Mutating a minibinder against a DsrE/DsrF-like protein

The target is a DsrE/DsrF-like family protein from Alcanivoracaceae.

Target sequence: MSPLLICRTPPHQDDSLAELLDMALTLAAFGQSVTLLFLGEAIQHLIGHGPATGRRDITELLNALSDYGITCAAPHSALETVTPFVPVTAVNDDALPALLAQASHAWGW

Starting binder sequence: SKKFKVYEDYLEKVFSRLSPEKREEAEGFIEALKEVESVEELRKVFEEIVEVFPEFSRSNRAALEYIVEVYEQ

In silico complex, binder last:
Amino acid sequence: MSPLLICRTPPHQDDSLAELLDMALTLAAFGQSVTLLFLGEAIQHLIGHGPATGRRDITELLNALSDYGITCAAPHSALETVTPFVPVTAVNDDALPALLAQASHAWGW
Amino acid sequence: SKKFKVYEDYLEKVFSRLSPEKREEAEGFIEALKEVESVEELRKVFEEIVEVFPEFSRSNRAALEYIVEVYEQ
């Protein structure tokens, strides 16, 4: 399993997604296939445009992730209530423990 | 011969997000990375990157350490 990056915080709470995106892009720049998993309130990043002024333009970067070979994923249950503006791989909720156990490296904020 | 992929335009994106005013330094590091032939050279380039770009977060530094591990295999 390739690197797994986990975002658990909603927009505007902190810089977690920005840091994870920088990490994902760095890993991708060296040929790594990266999965960015959005858990809990973090799904909110995928249903709106990026943070307001004074922060990086997260929306633009999210729209470009597939060009870098970075996969966005979220629990199936989270995706039932929203329509993301980027492609998101649904993970069945009962498969999440296995996904986390199979990751060779997992990082989260 | 080169031993790992280096996507130059991705690296340009990374560096420009960190410090767009350090473009010459970034281009120099990208060229150095394209020519790396050993894990020792890779570590040395990464150490210099962190010195020149102190804006590298813990996340970026963790990514660099992971890449060294991959190269060692």

All structures and binding changes described here are computational predictions, not experimental observations.

1. For the binder mutation Ser59→Ala, the affinity prediction is no real departure from the starting sequence, which remains the working design. In helix 4, serine and alanine both rest against target Glu19, Met23 and Trp109, and in the mutant binder Arg58 also reaches Trp109. The serine hydroxyl therefore seems to contribute little.

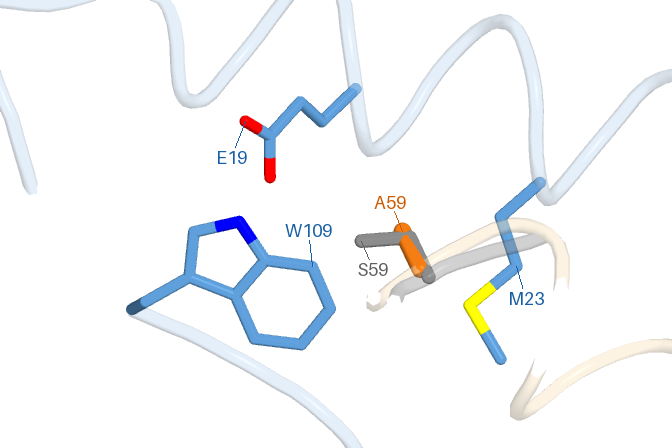
Ser59→Ala, with the old side chain in gray, the new one in orange, and target Glu19, Met23 and Trp109 in blue. Each close-up shows one of several predicted models, with close polar atoms joined by dashes; a bond that most other predictions lack is treated as absent in the text.

2. The binder is changed by Leu11→Phe, and predicted binding is impaired. This helix 1 position touches target Ala29 and Phe30 with either side chain. Elsewhere, binder Leu42 and Ala62 pick up target Phe30 and Met23 respectively, while binder Arg17 leaves target Leu61. The contacts give no clear cause, though a rigid ring may fit less comfortably than leucine. Leu11 stays.

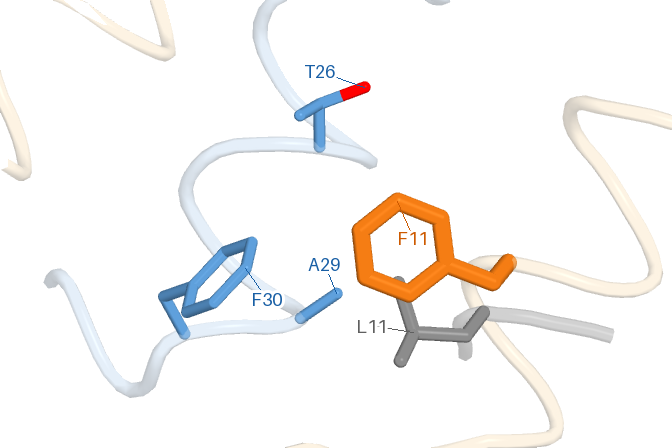
Leu11→Phe beside target Thr26, Ala29 and Phe30.

3. The Phe46→Gln mutant is expected to bind far more weakly than the working design. Phe46, in binder helix 3, lies against target Phe30 as part of a hydrophobic group that includes binder Val6, Leu11, Leu33 and Ile67. With glutamine there is no reliable model of the complex, so its contacts are unknown. A polar amide probably disrupts this oily cluster, and the mutation is dropped.

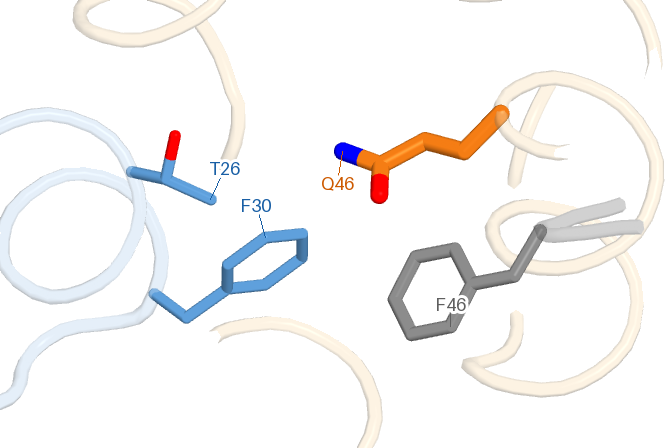
Phe46→Gln with target Thr26 and Phe30.

4. Judged against the working design, the Glu69→Arg mutant's predicted hold on the target is neither firmer nor looser. Glu69 in binder helix 4 forms a hydrogen bond with target His105, whereas arginine finds no lasting partner. Since losing the bond and reversing the charge make so little difference, this contact appears dispensable. The working design keeps Glu69.

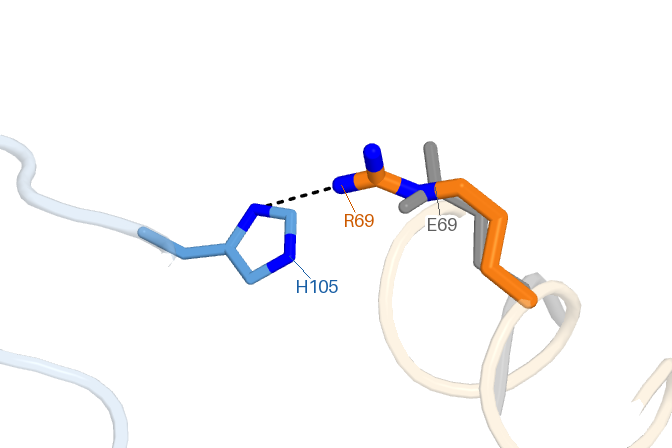
Glu69→Arg near target His105.

5. For Arg17→Lys, the affinity prediction is a decline from the working design. Arg17, in the loop after binder helix 1, makes a salt bridge to target Asp22 and leans on target Leu61. Lysine preserves the bridge but loses Leu61, and a new bridge appears between binder Arg58 and target Glu19. Positive charge alone seems insufficient at position 17, where arginine's flat end group may pack better. Lysine is not adopted.

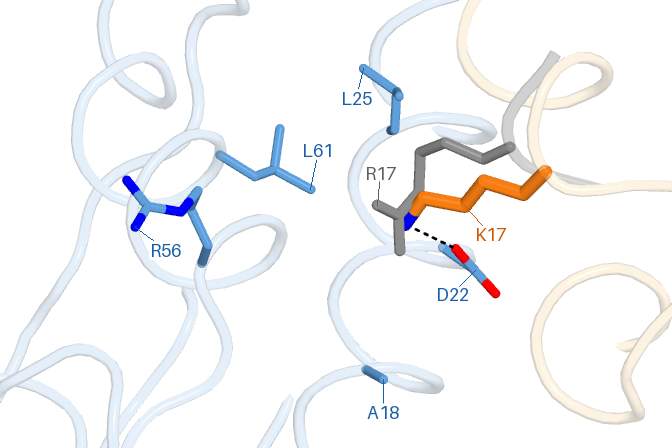
Arg17→Lys among target Ala18, Asp22, Leu25, Arg56 and Leu61.

6. The binder is changed by Val14→Ile, with no net effect on computed binding. Valine in helix 1 meets target Leu25, and isoleucine, one carbon larger, extends to target Thr26 as well. There appears to be room for the extra carbon, but touching more of the target does not by itself bring a benefit. Val14 is retained.

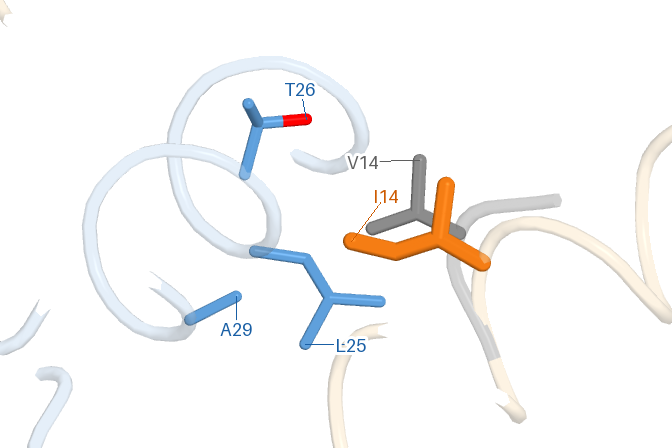
Val14→Ile with target Leu25, Thr26 and Ala29.

7. The Leu11→Tyr mutant is predicted to bind more weakly than the working design. Tyrosine gives up leucine's contacts with target Ala29 and Phe30 and settles nowhere else on the target. Some contacts form elsewhere, but the backbone hydrogen bond between binder Tyr7 and target Ala29 disappears, as does the bond from binder Asn60 to target Thr26. Like phenylalanine, tyrosine may be too bulky for this close approach, and it is set aside.

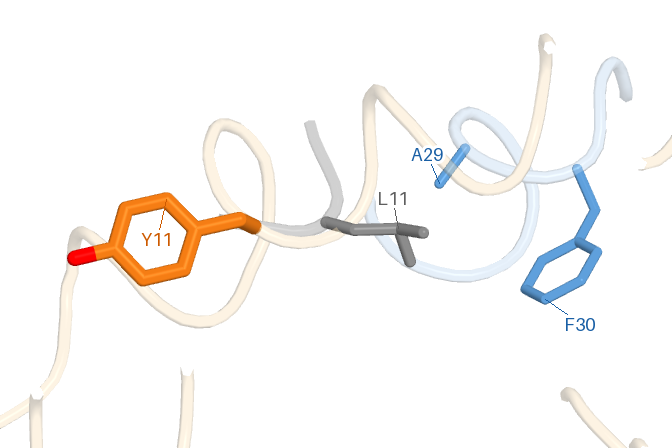
Leu11→Tyr with target Ala29 and Phe30.

8. Compared with the working design, the Phe46→Glu mutant has a looser modelled grip. The contact with target Phe30 vanishes, glutamate makes no stable replacement, and the binder shifts position. Binder Tyr7 loses target Ala29 and Gly31, while binder Lys13 gains a salt bridge to target Asp22. Together with the glutamine result, this suggests that position 46 needs a hydrophobic side chain. Phe46 stays.

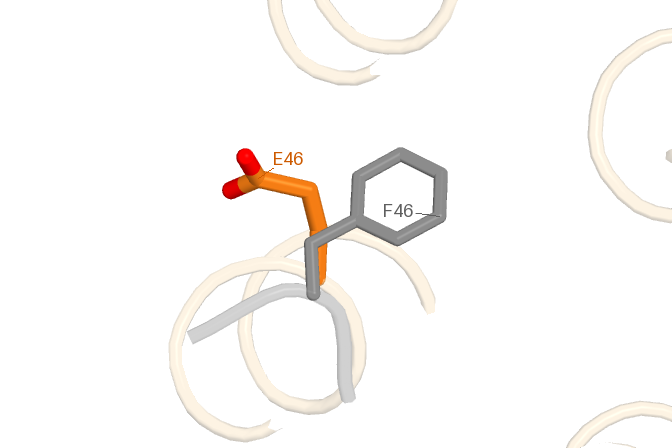
Phe46→Glu, with the old binder laid onto the new pose and no target residue close enough to be drawn.

9. For Ala63→Lys, the affinity prediction is a steep decline from the working design. Alanine's methyl group, in binder helix 4, sits against target Thr26 and Leu27. The lysine mutant cannot be placed on the target with confidence. The likely reason is that the helices approach too closely here to admit a long, charged side chain, and Ala63 is kept.

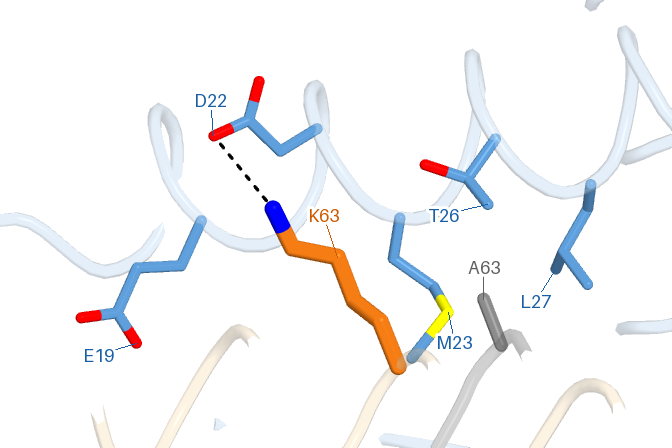
Ala63→Lys with target Glu19, Asp22, Met23, Thr26 and Leu27.

10. The binder is changed by Arg17→His, and predicted binding is enhanced. Histidine replaces the salt bridge to target Asp22 with a hydrogen bond, keeps target Leu61, and both touches and hydrogen-bonds to target Arg56. Binder Lys13 gains a salt bridge to target Glu60 and contacts with target Leu61 and Tyr68, although losses elsewhere include the bond from binder Asn60 to target Thr26. A compact, mostly neutral ring plausibly suits the positive Arg56 better than arginine or lysine does. This mutant becomes the working design.

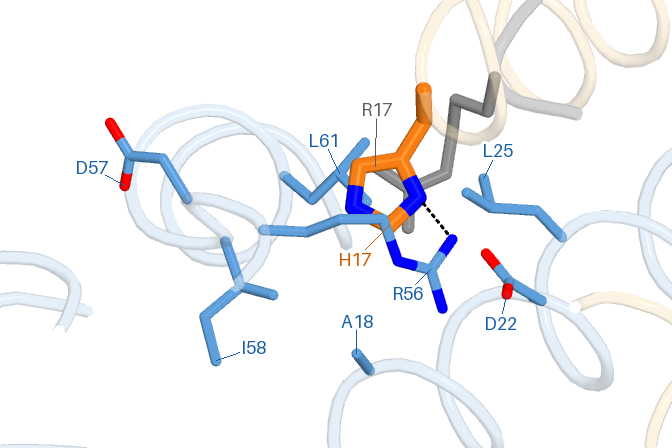
Arg17→His among target residues including Asp22, Arg56 and Leu61.

11. The Tyr10→Trp mutant is expected to bind much more weakly than the new working design. Tyr10 in binder helix 1 nestles against target Ala28, Ala29 and Tyr68 and hydrogen-bonds to the backbone of target Asp67. Tryptophan instead lies on target Thr26, Ala29 and Phe30, bonding to Thr26, and binder Lys13 loses target Glu60 and Leu61. The larger ring apparently cannot reproduce tyrosine's fit, and it is rejected.

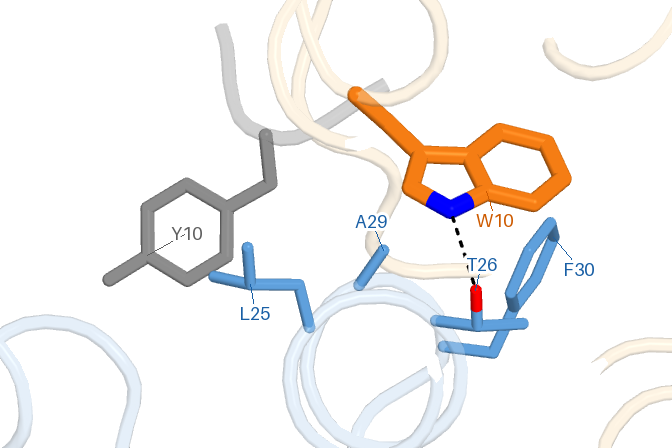
Tyr10→Trp, with the old binder laid onto the new pose, beside target Leu25, Thr26, Ala29 and Phe30.

12. Judged against the working design, the Ile67→Leu mutant's predicted hold is firmer. Isoleucine in binder helix 4 touches target Leu27 and Phe30, and leucine adds target Gln32. Binder Lys13 gains target Leu25, while binder His17 loses its bond to target Asp22 and its contact with target Leu61. Because the side chains are isomers, the benefit probably comes from shape, or from leucine's greater preference for helices. Leu67 joins His17 in the working design.

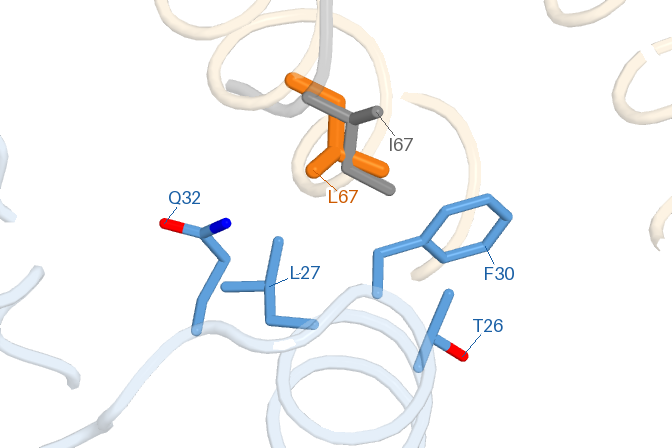
Ile67→Leu with target Thr26, Leu27, Phe30 and Gln32.

13. For Tyr10→Trp, now in the presence of Leu67, the affinity prediction is a large decline from the working design. This time tryptophan stays by target Ala29 and Tyr68, but it lacks tyrosine's contact with target Ala28 and the bond to the target Asp67 backbone. Those losses are common to both tryptophan mutants, which makes them a plausible cause. Tyr10 remains.

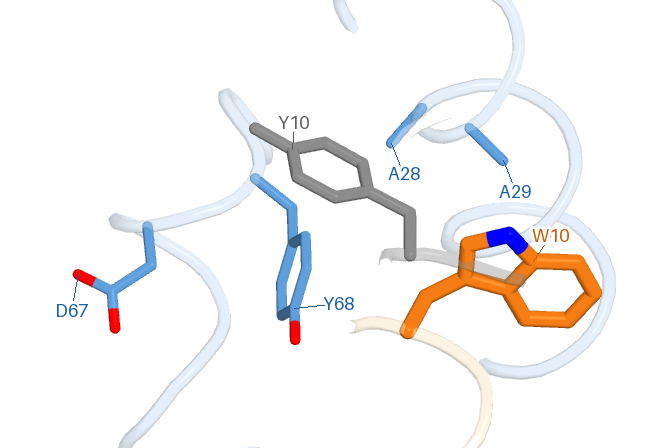
Tyr10→Trp with target Ala28, Ala29, Asp67 and Tyr68.

14. The binder is changed by His17→Trp, and computed binding suffers. Tryptophan trades histidine's hydrogen bond to target Arg56 for one to target Asp22 and spreads over target Arg56, Asp57, Ile58 and Leu61. Meanwhile, binder Lys13 loses target Leu25 and Leu61. The large ring may win its broader footprint at a neighbor's expense, and the working design keeps His17.

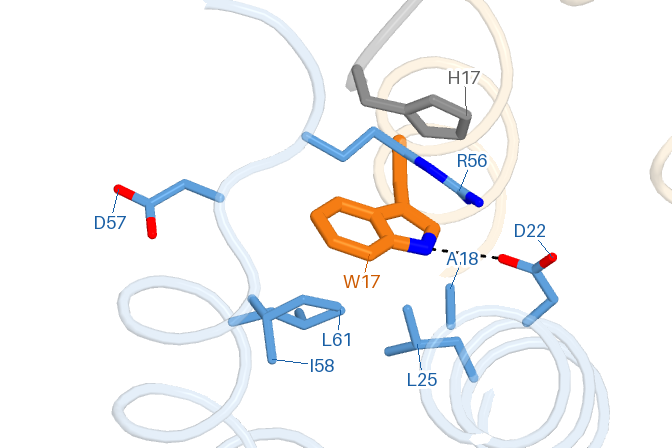
His17→Trp among target residues including Asp22, Arg56, Asp57, Ile58 and Leu61.

15. The Leu67→His mutant is predicted to bind far more weakly than the working design. Leucine fits against target Leu27, Phe30 and Gln32, whereas histidine yields no trustworthy arrangement of the complex. This largely nonpolar patch accommodates isoleucine and leucine, so a polar ring is presumably a poor match in both chemistry and shape. Leu67 stays.

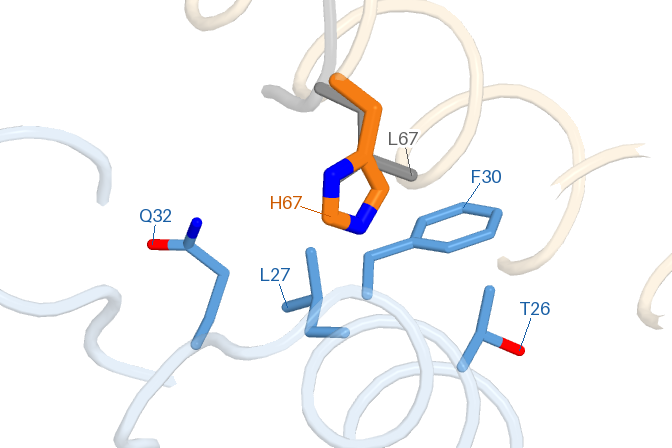
Leu67→His with target Thr26, Leu27, Phe30 and Gln32.

16. Compared with the working design, the Tyr10→Phe mutant's modelled grip is much looser. Phenylalanine keeps target Tyr68 and reaches target Leu25, but loses target Ala28, Ala29 and the hydrogen bond to the Asp67 backbone. Binder Lys13 also parts from target Leu61. Only a hydroxyl has been removed, which strongly suggests that its bond anchors the ring in place. Tyr10 is retained.

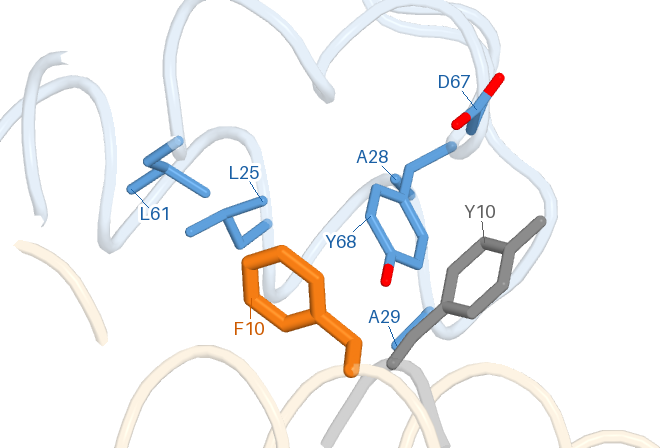
Tyr10→Phe with target Leu25, Ala28, Ala29, Leu61, Asp67 and Tyr68.

17. For Leu11→Glu, the affinity prediction is a sharp decline from the working design. Leucine's contact with target Ala29 is lost, and glutamate finds no consistent partner. The binder moves, with its Val6 switching from target Phe30 to target Tyr68 and its Tyr7 losing the backbone bond to Ala29. A charge is probably costly against this nonpolar surface, and the mutation is discarded.

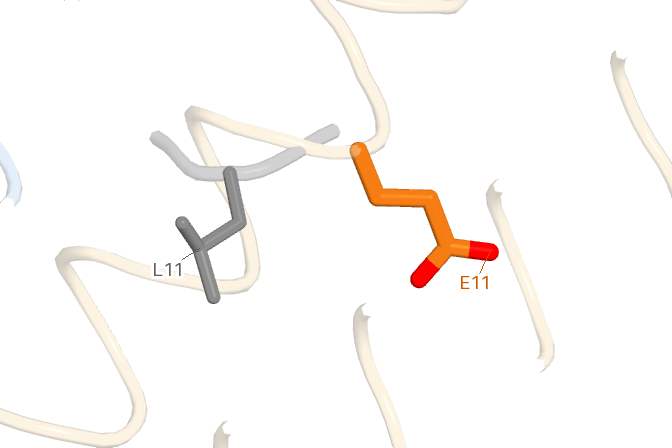
Leu11→Glu, with the old binder laid onto the new pose and no target residue near enough to be drawn.

The best design overall carries Arg17→His/Ile67→Leu. It is predicted to bind far better than the starting binder, and its interface is modelled with confidence.

Final binder sequence: SKKFKVYEDYLEKVFSHLSPEKREEAEGFIEALKEVESVEELRKVFEEIVEVFPEFSRSNRAALEYLVEVYEQ

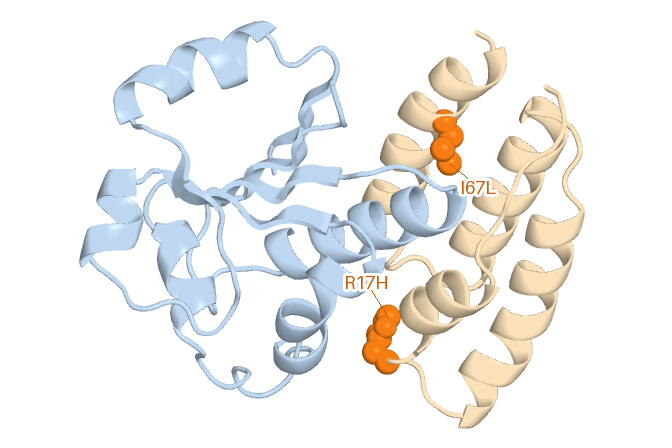
The whole final complex, with the target in pale blue, the binder in pale orange, and binder His17 and Leu67 as orange spheres.

The predictions favor a binder that covers the target surface from Leu25 to Phe30 with closely fitting nonpolar side chains. On the binder, that means phenylalanine at 46, leucine at 11, a small residue such as alanine at 63, and leucine in preference to isoleucine at 67. Specific polar contacts appear to hold this patch in register. Binder position 10 calls for tyrosine, whose hydroxyl can reach the target Asp67 backbone, and the binder Tyr7 backbone pairs with target Ala29. At binder position 17, next to target Arg56, histidine is favored over arginine, lysine and tryptophan. Binder positions 14, 59 and 69 tolerate the substitutions tried, without predicted gain.

The predictions argue against polar or charged side chains at binder positions 46 and 67, a long charged one at 63, aromatic or acidic ones at 11, and other aromatics in place of Tyr10. At this site they favor side chains of the appropriate size and polarity over ones that simply touch more of the target.